The site on Bacteroidota UDP-glucose 6-dehydrogenase posed a problem of mixed chemistry. Its helices and loops placed nonpolar side chains among acids, lysines and exposed backbone, so a binder had to cover greasy surface without stranding the polar groups nearby. The starting design was a 92-residue minibinder. All structures and binding outcomes described here were predicted by computation rather than measured.

Target sequence: MEATENVNISQKVILVSEIEKYFEGNLEGKTIAMWGLAFKANTDDIREASSLDNINLLLQKGAKIVAYDLIAEENVRKLLGDKISYAKTMYDALEKADALFIATEWPEFKNPNFEMMAKKMNNKAIFDGRNMYPLEVPEQNGFYYKSIGRKTIQ

Starting design: GPAERELYLIVLRFEREFGYFQEELRRAVENGDPEEDIDLIRRNLPHITRNSMDMLQDFIDKYGDDDGADEEEVEEAKEVRRRLRRLLARLQ

Predicted complex (target, then binder):
Amino acid sequence: MEATENVNISQKVILVSEIEKYFEGNLEGKTIAMWGLAFKANTDDIREASSLDNINLLLQKGAKIVAYDLIAEENVRKLLGDKISYAKTMYDALEKADALFIATEWPEFKNPNFEMMAKKMNNKAIFDGRNMYPLEVPEQNGFYYKSIGRKTIQ
Amino acid sequence: GPAERELYLIVLRFEREFGYFQEELRRAVENGDPEEDIDLIRRNLPHITRNSMDMLQDFIDKYGDDDGADEEEVEEAKEVRRRLRRLLARLQ
């Protein structure tokens, strides 16, 4: 038994617990938009993608998921089918979403239109597993922003 | 190769996103949506275009240093970026 292995597993899914905390322990009926399904940018490989572990946990807790990943969607659809929904664009995924989970560092997510995101989403909340943004960016746009190993922006 | 695939994906993403919001804009105008909502959609088109130009510049920077191994892809990326710059000017 390795303490390092246990830390790796808990870090892969730590943001699900943060999402759950944000909704005060209740994910039933919440819609979580997911940007990215692939293990890394520029691949469709999903074998070790943390996104699948996070999806399964969120579904187990009663959330609905709408995912966007132009490249990896086909492989995920073969695995999960209709258990989740799939969006055609990154902003289509956000329509009436209660929170955004960023799982893959695709370049198109680097400079999003925060005004459009705010218009689409029910809550201005981002849970970023890839640390895509300097903290001041979501802050200046009024977003709750939880990332890895950095302070939470409220 | 990897550069060719990466460039293809940048262009594909631009075409899908830009086309989606062109259609959204057309529908919003035809449906008589509130002017504020129409203006938001309209402003998203130059944002999408600029984001793609930035991704193309990053591509050019990344592959421009490899002893000319990806020269054709780098030159194509520059040409696409110039076309997007002209599009951006027309959108503003």
């Amino acid at each position: 038994m390795e303490a390092t292995e246990n830390v790796n597993i808990s870090q892969k899914v730590i943001l699900v617990s943060e999402i759950e905390k944000y909704f005060e322990g209740n994910l039933e009926g919440k819609t979580i938009a997911m940007w990215g399904l692939a293990f890394k940018a520029n691949t469709d490989d999903i074998r070790e993608a943390s996104s699948l572990d996070n999806i399964n946990l969120l579904l187990q807790k009663g959330a609905k998921i709408v995912a966007y990943d132009l490249i990896a969607e086909e492989n995920v659809r073969k695995l999960l089918g209709d258990k989740i929904s799939y969006a055609k664009t990154m902003y289509d995924a956000l329509e009436k979403a209660d929170a955004l989970f960023i799982a893959t560092e695709w370049p198109e997510f680097k400079n999003p239109n925060f005004e459009m995101m705010a218009k689409k989403m029910n809550n201005k909340a981002i849970f970023d597993g890839r640390n895509m943004y300097p903290l001041e960016v979501p802050e200046q746009n009024g977003f709750y922003y939880k990332s890895i190993g950095r302070k939470t922006i409220q | 190769g990897p550069a060719e695939r990466e460039l293809y994906l940048i262009v594909l993403r631009f075409e899908r996103e830009f086309g989606y919001f062109q259609e959204e804009l057309r529908r919003a105008v035809e449906n008589g949506d509130p002017e504020e909502d129409i203006d938001l959609i309209r402003r998203n088109l130059p944002h999408i275009t600029r984001n793609s130009m930035d991704m193309l510049q990053d591509f050019i920077d990344k592959y421009g240093d490899d002893d000319g191994a990806d020269e054709e892809e780098v030159e194509e990326a520059k040409e696409v970026r110039r076309r997007l710059r002209r599009l951006l000017a027309r959108l503003q």

The binder met the site with two helices. The first ran past target L70, I71, T89 and Y91, while the second followed the target from P107 to K119. Every mutation was in the binder, and each mutant was compared with the working design, the best obtained up to that point.

## Mutant 1: E17R

E17R, in the first helix, was expected to reduce affinity greatly. The glutamate had rested against target T89 and Y91, whereas the mutant could not be placed reliably on the target. A longer, positive side chain may have suited this spot poorly, and E17 was retained.

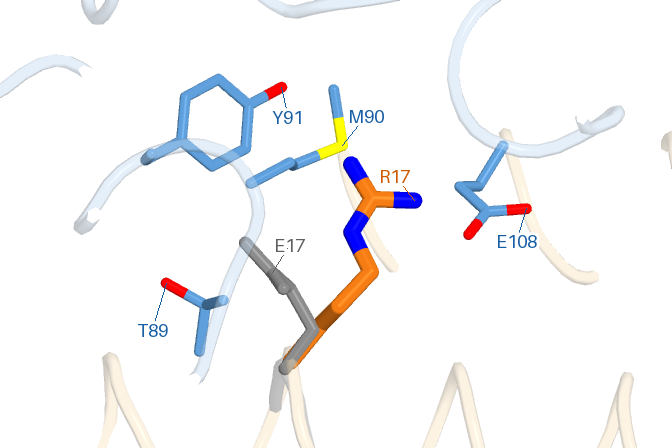
E17R, overlaid on the earlier pose, near target T89, M90, Y91 and E108, with the old side chain gray, the new one orange and target residues blue. The close-ups each come from a single predicted structure, whose polar contacts are dashed; the text counts only contacts that most of the models share.

## Mutant 2: L9V, D37N and M55N

Together, L9V, D37N and M55N were expected to reduce affinity. V9 still met target I71 and added W106, and binder E6 reached target N42. In the second helix, however, neutral N37 lost the salt bridge to target K119, and polar N55 only grazed target P107 and E108, where methionine had lain. Either loss could have contributed, and none of the mutations was kept.

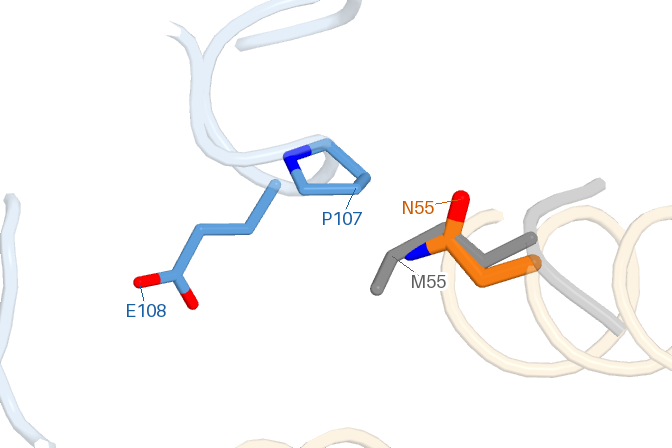
M55N beside target P107 and E108.

## Mutant 3: D54E

Lengthening a second-helix acid through D54E was expected to reduce affinity. The aspartate had hardly reached target N111, while the glutamate formed a hydrogen bond with it. This apparent gain did not explain the outcome, and D54 stayed.

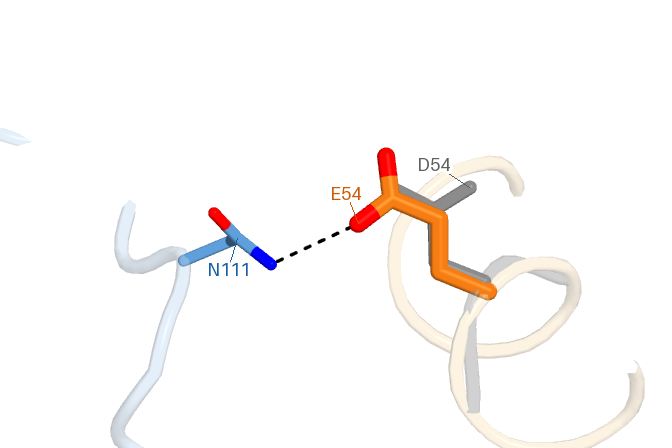
D54E beside target N111.

## Mutant 4: N44H, P46A and N51R

The second-helix combination N44H, P46A and N51R was expected to enhance affinity. H44 preserved the asparagine's hydrogen bond to target N113 and its contact with M116, and also reached Y91. R51, like N51, bonded to the backbone of target E108. Position 46 had no lasting target contact in either form, although alanine generally suits a helix better than proline.

Elsewhere, binder H47 gained contact with target N111, binder R13 left target W106, and binder M55 left target P107 and E108. No single mutation could be credited from this comparison, and all three entered the working design.

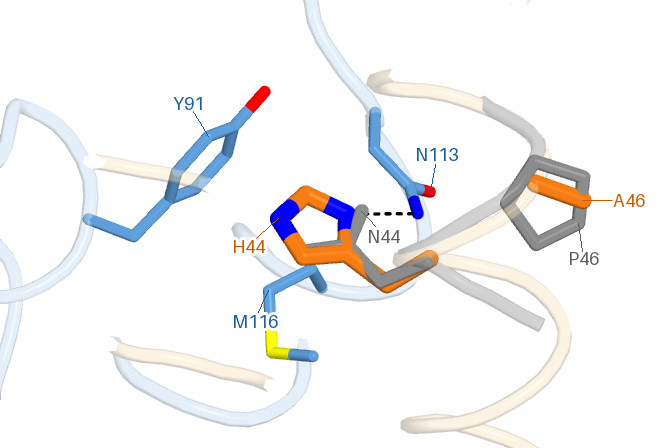
N44H and P46A, with target Y91, N113 and M116.

## Mutant 5: H44N

Reverting position 44 alone, with H44N, was expected to reduce affinity sharply. Asparagine maintained the hydrogen bond to target N113 and the contact with M116 but lost Y91. New contacts from binder R13 to target W106 and from binder R51 to target E108 did not compensate. Histidine therefore mattered in this background, probably because its ring could both hydrogen-bond and cover the tyrosine, and it was retained.

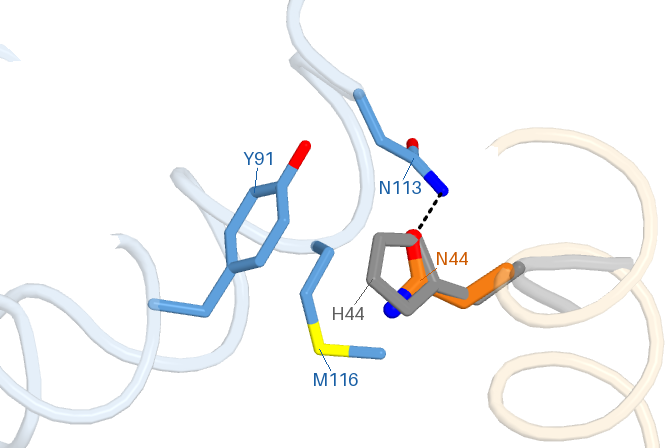
H44N among target Y91, N113 and M116.

## Mutant 6: L9F, E17I and R51Y

A large reduction in affinity was expected from L9F, E17I and R51Y together. Beforehand, L9 had touched target I71, E17 had lain against target Y91, and R51 had bonded to the backbone of target E108. The more hydrophobic mutant had no dependable binding arrangement, so the cause could not be localized. It was set aside.

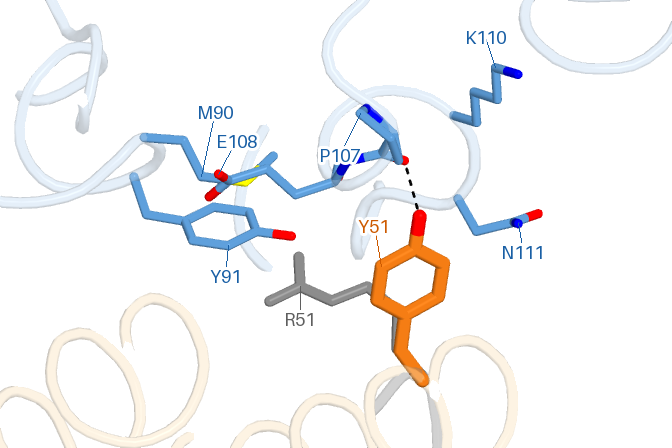
R51Y, with target M90, Y91, P107, E108, K110 and N111.

## Mutant 7: P2I

P2I, at the start of the first helix, was expected to leave affinity essentially unchanged. Neither side chain engaged the target consistently, which fitted the neutral result. P2 remained.

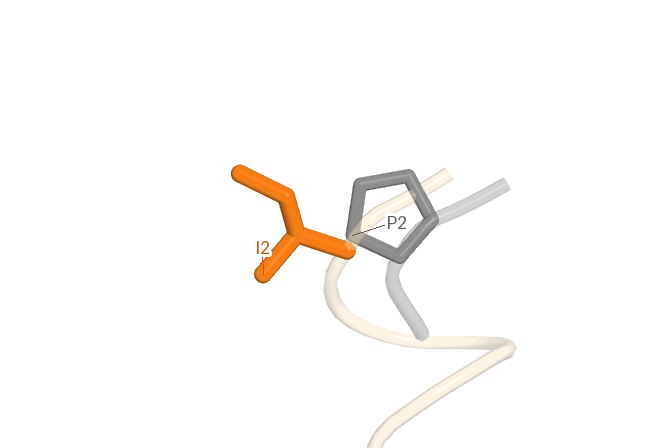
P2I, with no target residue near enough to be drawn.

## Mutant 8: R27Q

No appreciable change in affinity was expected from R27Q. This first-helix position lay away from the target, so removing its charge broke no interface contact. The working design kept R27.

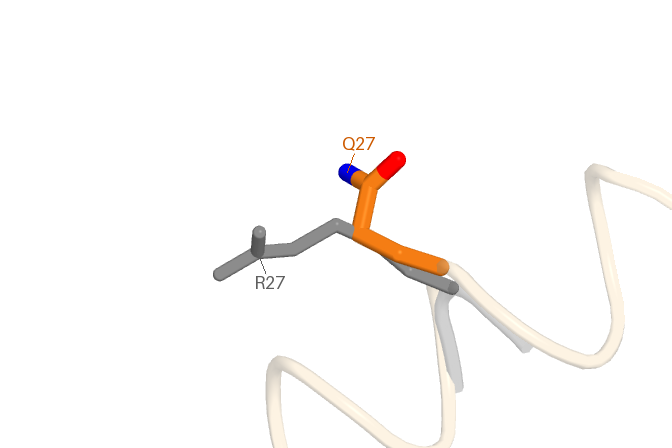
R27Q, with no target residue within drawing range.

## Mutant 9: Y20A

Y20A, in the first helix, was expected to enhance affinity. The tyrosine had leaned on target T89 and D92 and hydrogen-bonded to the latter. Alanine made no persistent contact, but binder E17 now reached target M90. Removing the ring may have let the helix settle more favorably, although the contacts did not establish this. A20 was carried forward.

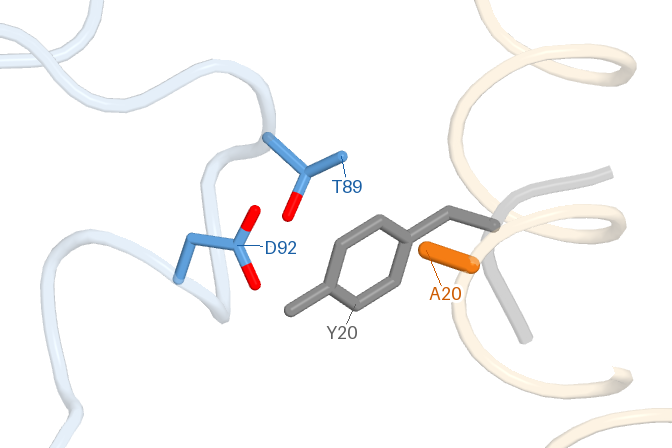
Y20A beside target T89 and D92.

## Mutant 10: E17I

On its own, E17I was expected to reduce affinity severely. The glutamate had contacted target T89, M90 and Y91, despite lying near the like charge of target E108. With isoleucine, the complex could not be modelled with confidence. A purely nonpolar side chain apparently suited this position no better than arginine had, and E17 stayed.

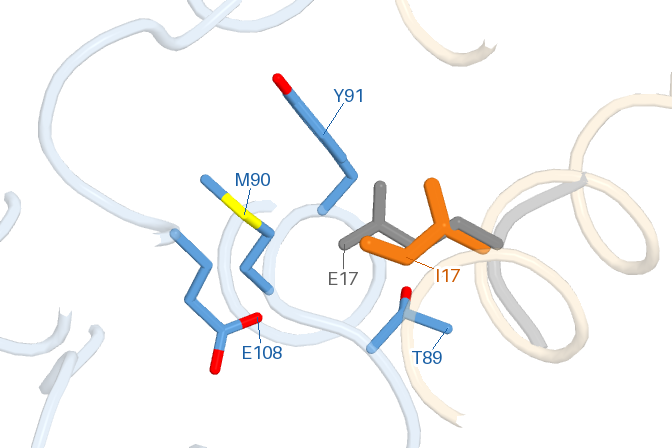
E17I, overlaid on the earlier pose, near target T89, M90, Y91 and E108.

## Mutant 11: F21L

The first-helix mutation F21L was expected to reduce affinity. Phenylalanine had spanned target Y91, M116 and K120, whereas leucine held none of them steadily. Binder R51 also lost its bond to the backbone of target E108. Hydrophobicity alone seemed insufficient without the reach of the ring, and F21 was kept.

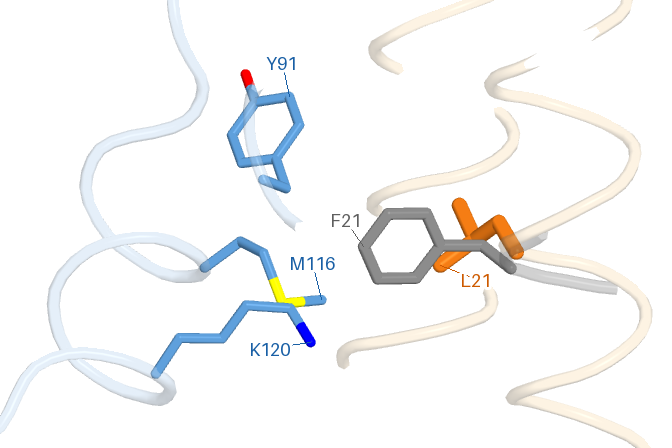
F21L among target Y91, M116 and K120.

## Mutant 12: E24S

With E24S, further along the same helix, affinity was expected to fall. The glutamate had formed a salt bridge with target K120, and the short, neutral serine made no regular contact. Loss of that charge pair was the likely cause, so E24 remained.

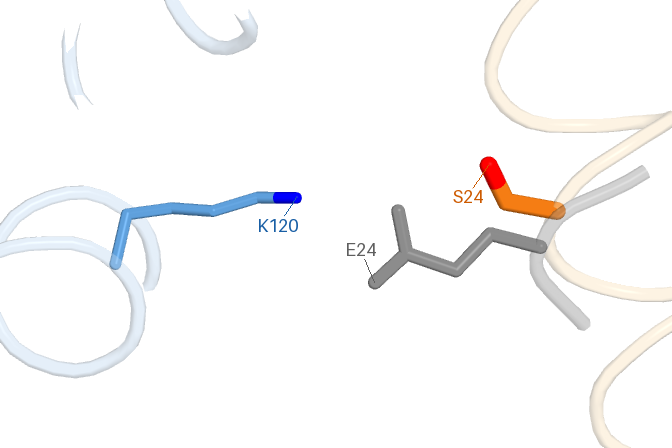
E24S beside target K120.

## Mutant 13: R16I, F21Y and D37W

Combining R16I, F21Y and D37W was expected to reduce affinity greatly, and the binder adopted a different pose. I16 lost the arginine's faint contacts with target L70, K88 and T89. Y21 left the patch around target Y91 and M116 to touch P107 and hydrogen-bond to E108. W37 exchanged the salt bridge to target K119 for contacts with F39, K40 and T104 through W106. These new contacts belonged to a displaced binder, and the individual effects could not be separated. Nothing was carried forward.

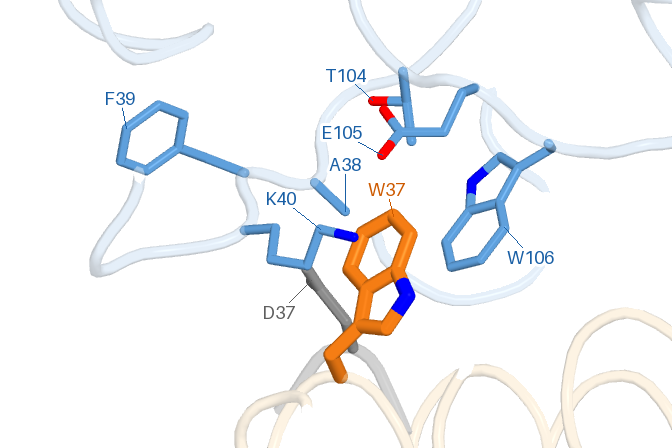
D37W, with the old binder overlaid on the new pose, near target A38, F39, K40, T104, E105 and W106.

## Mutant 14: R13W

R13W, in the first helix, was expected to enhance affinity. Tryptophan gave up the salt bridge to target E108 but still lay against that residue and L70, and it added M90. Binder L9 gained target N42 and W106, and binder R5 bonded to the backbone of target N42. Binder E17 moved away from target M90's packing surface and E108's like charge, while binder R51 lost its bond to the target E108 backbone. Covering nonpolar surface with the broad indole ring apparently outweighed the losses, and W13 joined the working design.

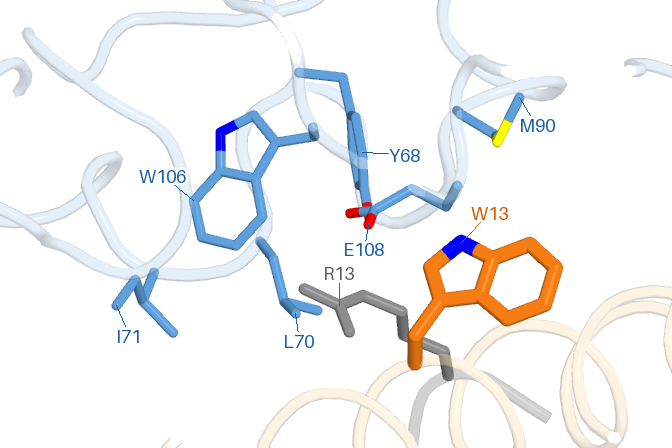
R13W among target Y68, L70, I71, M90, W106 and E108.

## Mutant 15: W13R, H44N and R51N

Restoring starting residues through W13R, H44N and R51N was expected to reduce affinity. R13 recovered the salt bridge to target E108 but lost M90, and N44 lost target Y91. R51 had by now bonded to the backbone of target P107 and K110 and lain against N111, whereas N51 only brushed E108 and N111. Binder L9 lost target N42, L70 and W106, though binder R16 and E17 gained target L70 and M90, respectively. The result agreed with the single mutants at positions 13 and 44 but did not isolate position 51. The reversions were discarded.

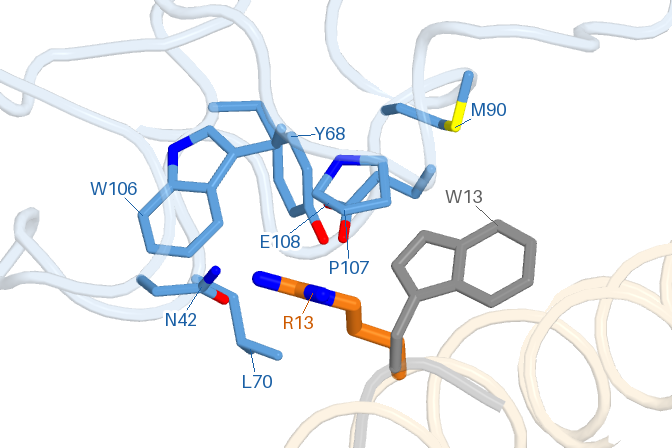
W13R among target N42, Y68, L70, M90, W106, P107 and E108.

## Mutant 16: E17T

E17T was expected to leave affinity about the same. The glutamate had touched target T89 and hydrogen-bonded to the backbone of M90, while threonine rested against Y91 instead. A negative charge thus seemed dispensable here, and a small polar residue adequate, although arginine and isoleucine had been tested before W13 was present. E17 was retained.

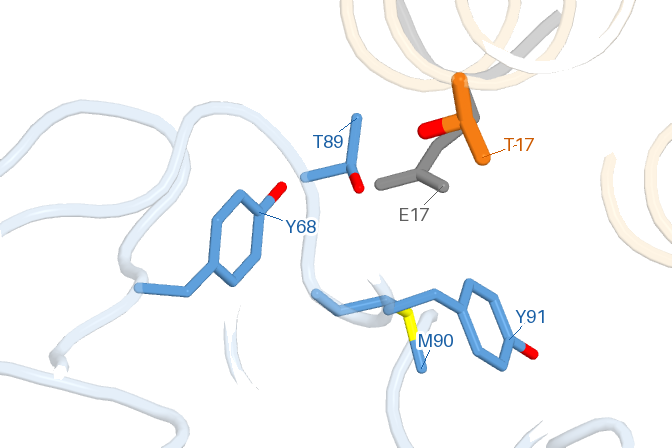
E17T near target Y68, T89, M90 and Y91.

## The resulting design and its site

The best design overall was mutant 14, which carried R13W, Y20A, N44H, P46A and N51R. Its interface was modelled with confidence, and it was expected to enhance affinity greatly over the starting design.

Final design: GPAERELYLIVLWFEREFGAFQEELRRAVENGDPEEDIDLIRRHLAHITRRSMDMLQDFIDKYGDDDGADEEEVEEAKEVRRRLRRLLARLQ

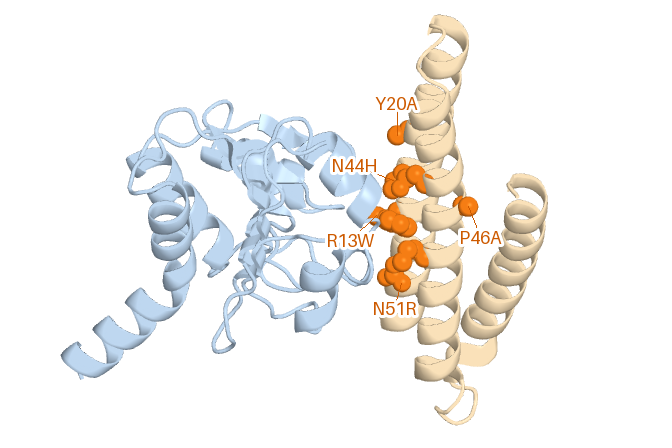
The final complex, with the target pale blue, the binder pale orange and side chains that differ from the start as orange spheres.

The predictions favored rings over the target's nonpolar patches: tryptophan at binder position 13 against target L70 and M90, phenylalanine at 21 against target Y91 and M116, and histidine at 44, touching target Y91 while bonding to N113. They also favored an acid at 24 opposite target K120, alanine over tyrosine at 20, and glutamate or threonine at 17.

Other modelled contacts were never tested singly. Binder L9, L12 and L40 supplied aliphatic packing, binder D37 and R43 paired with target K119 and E115, and binder H47 and R51 bonded to the target backbone between P107 and N113.

The predictions disfavored arginine or isoleucine at 17, smaller replacements for binder F21, E24 or H44, and glutamate at 54. Across the site, they favored side chains that fitted the local surface, even at the cost of a hydrogen bond or salt bridge.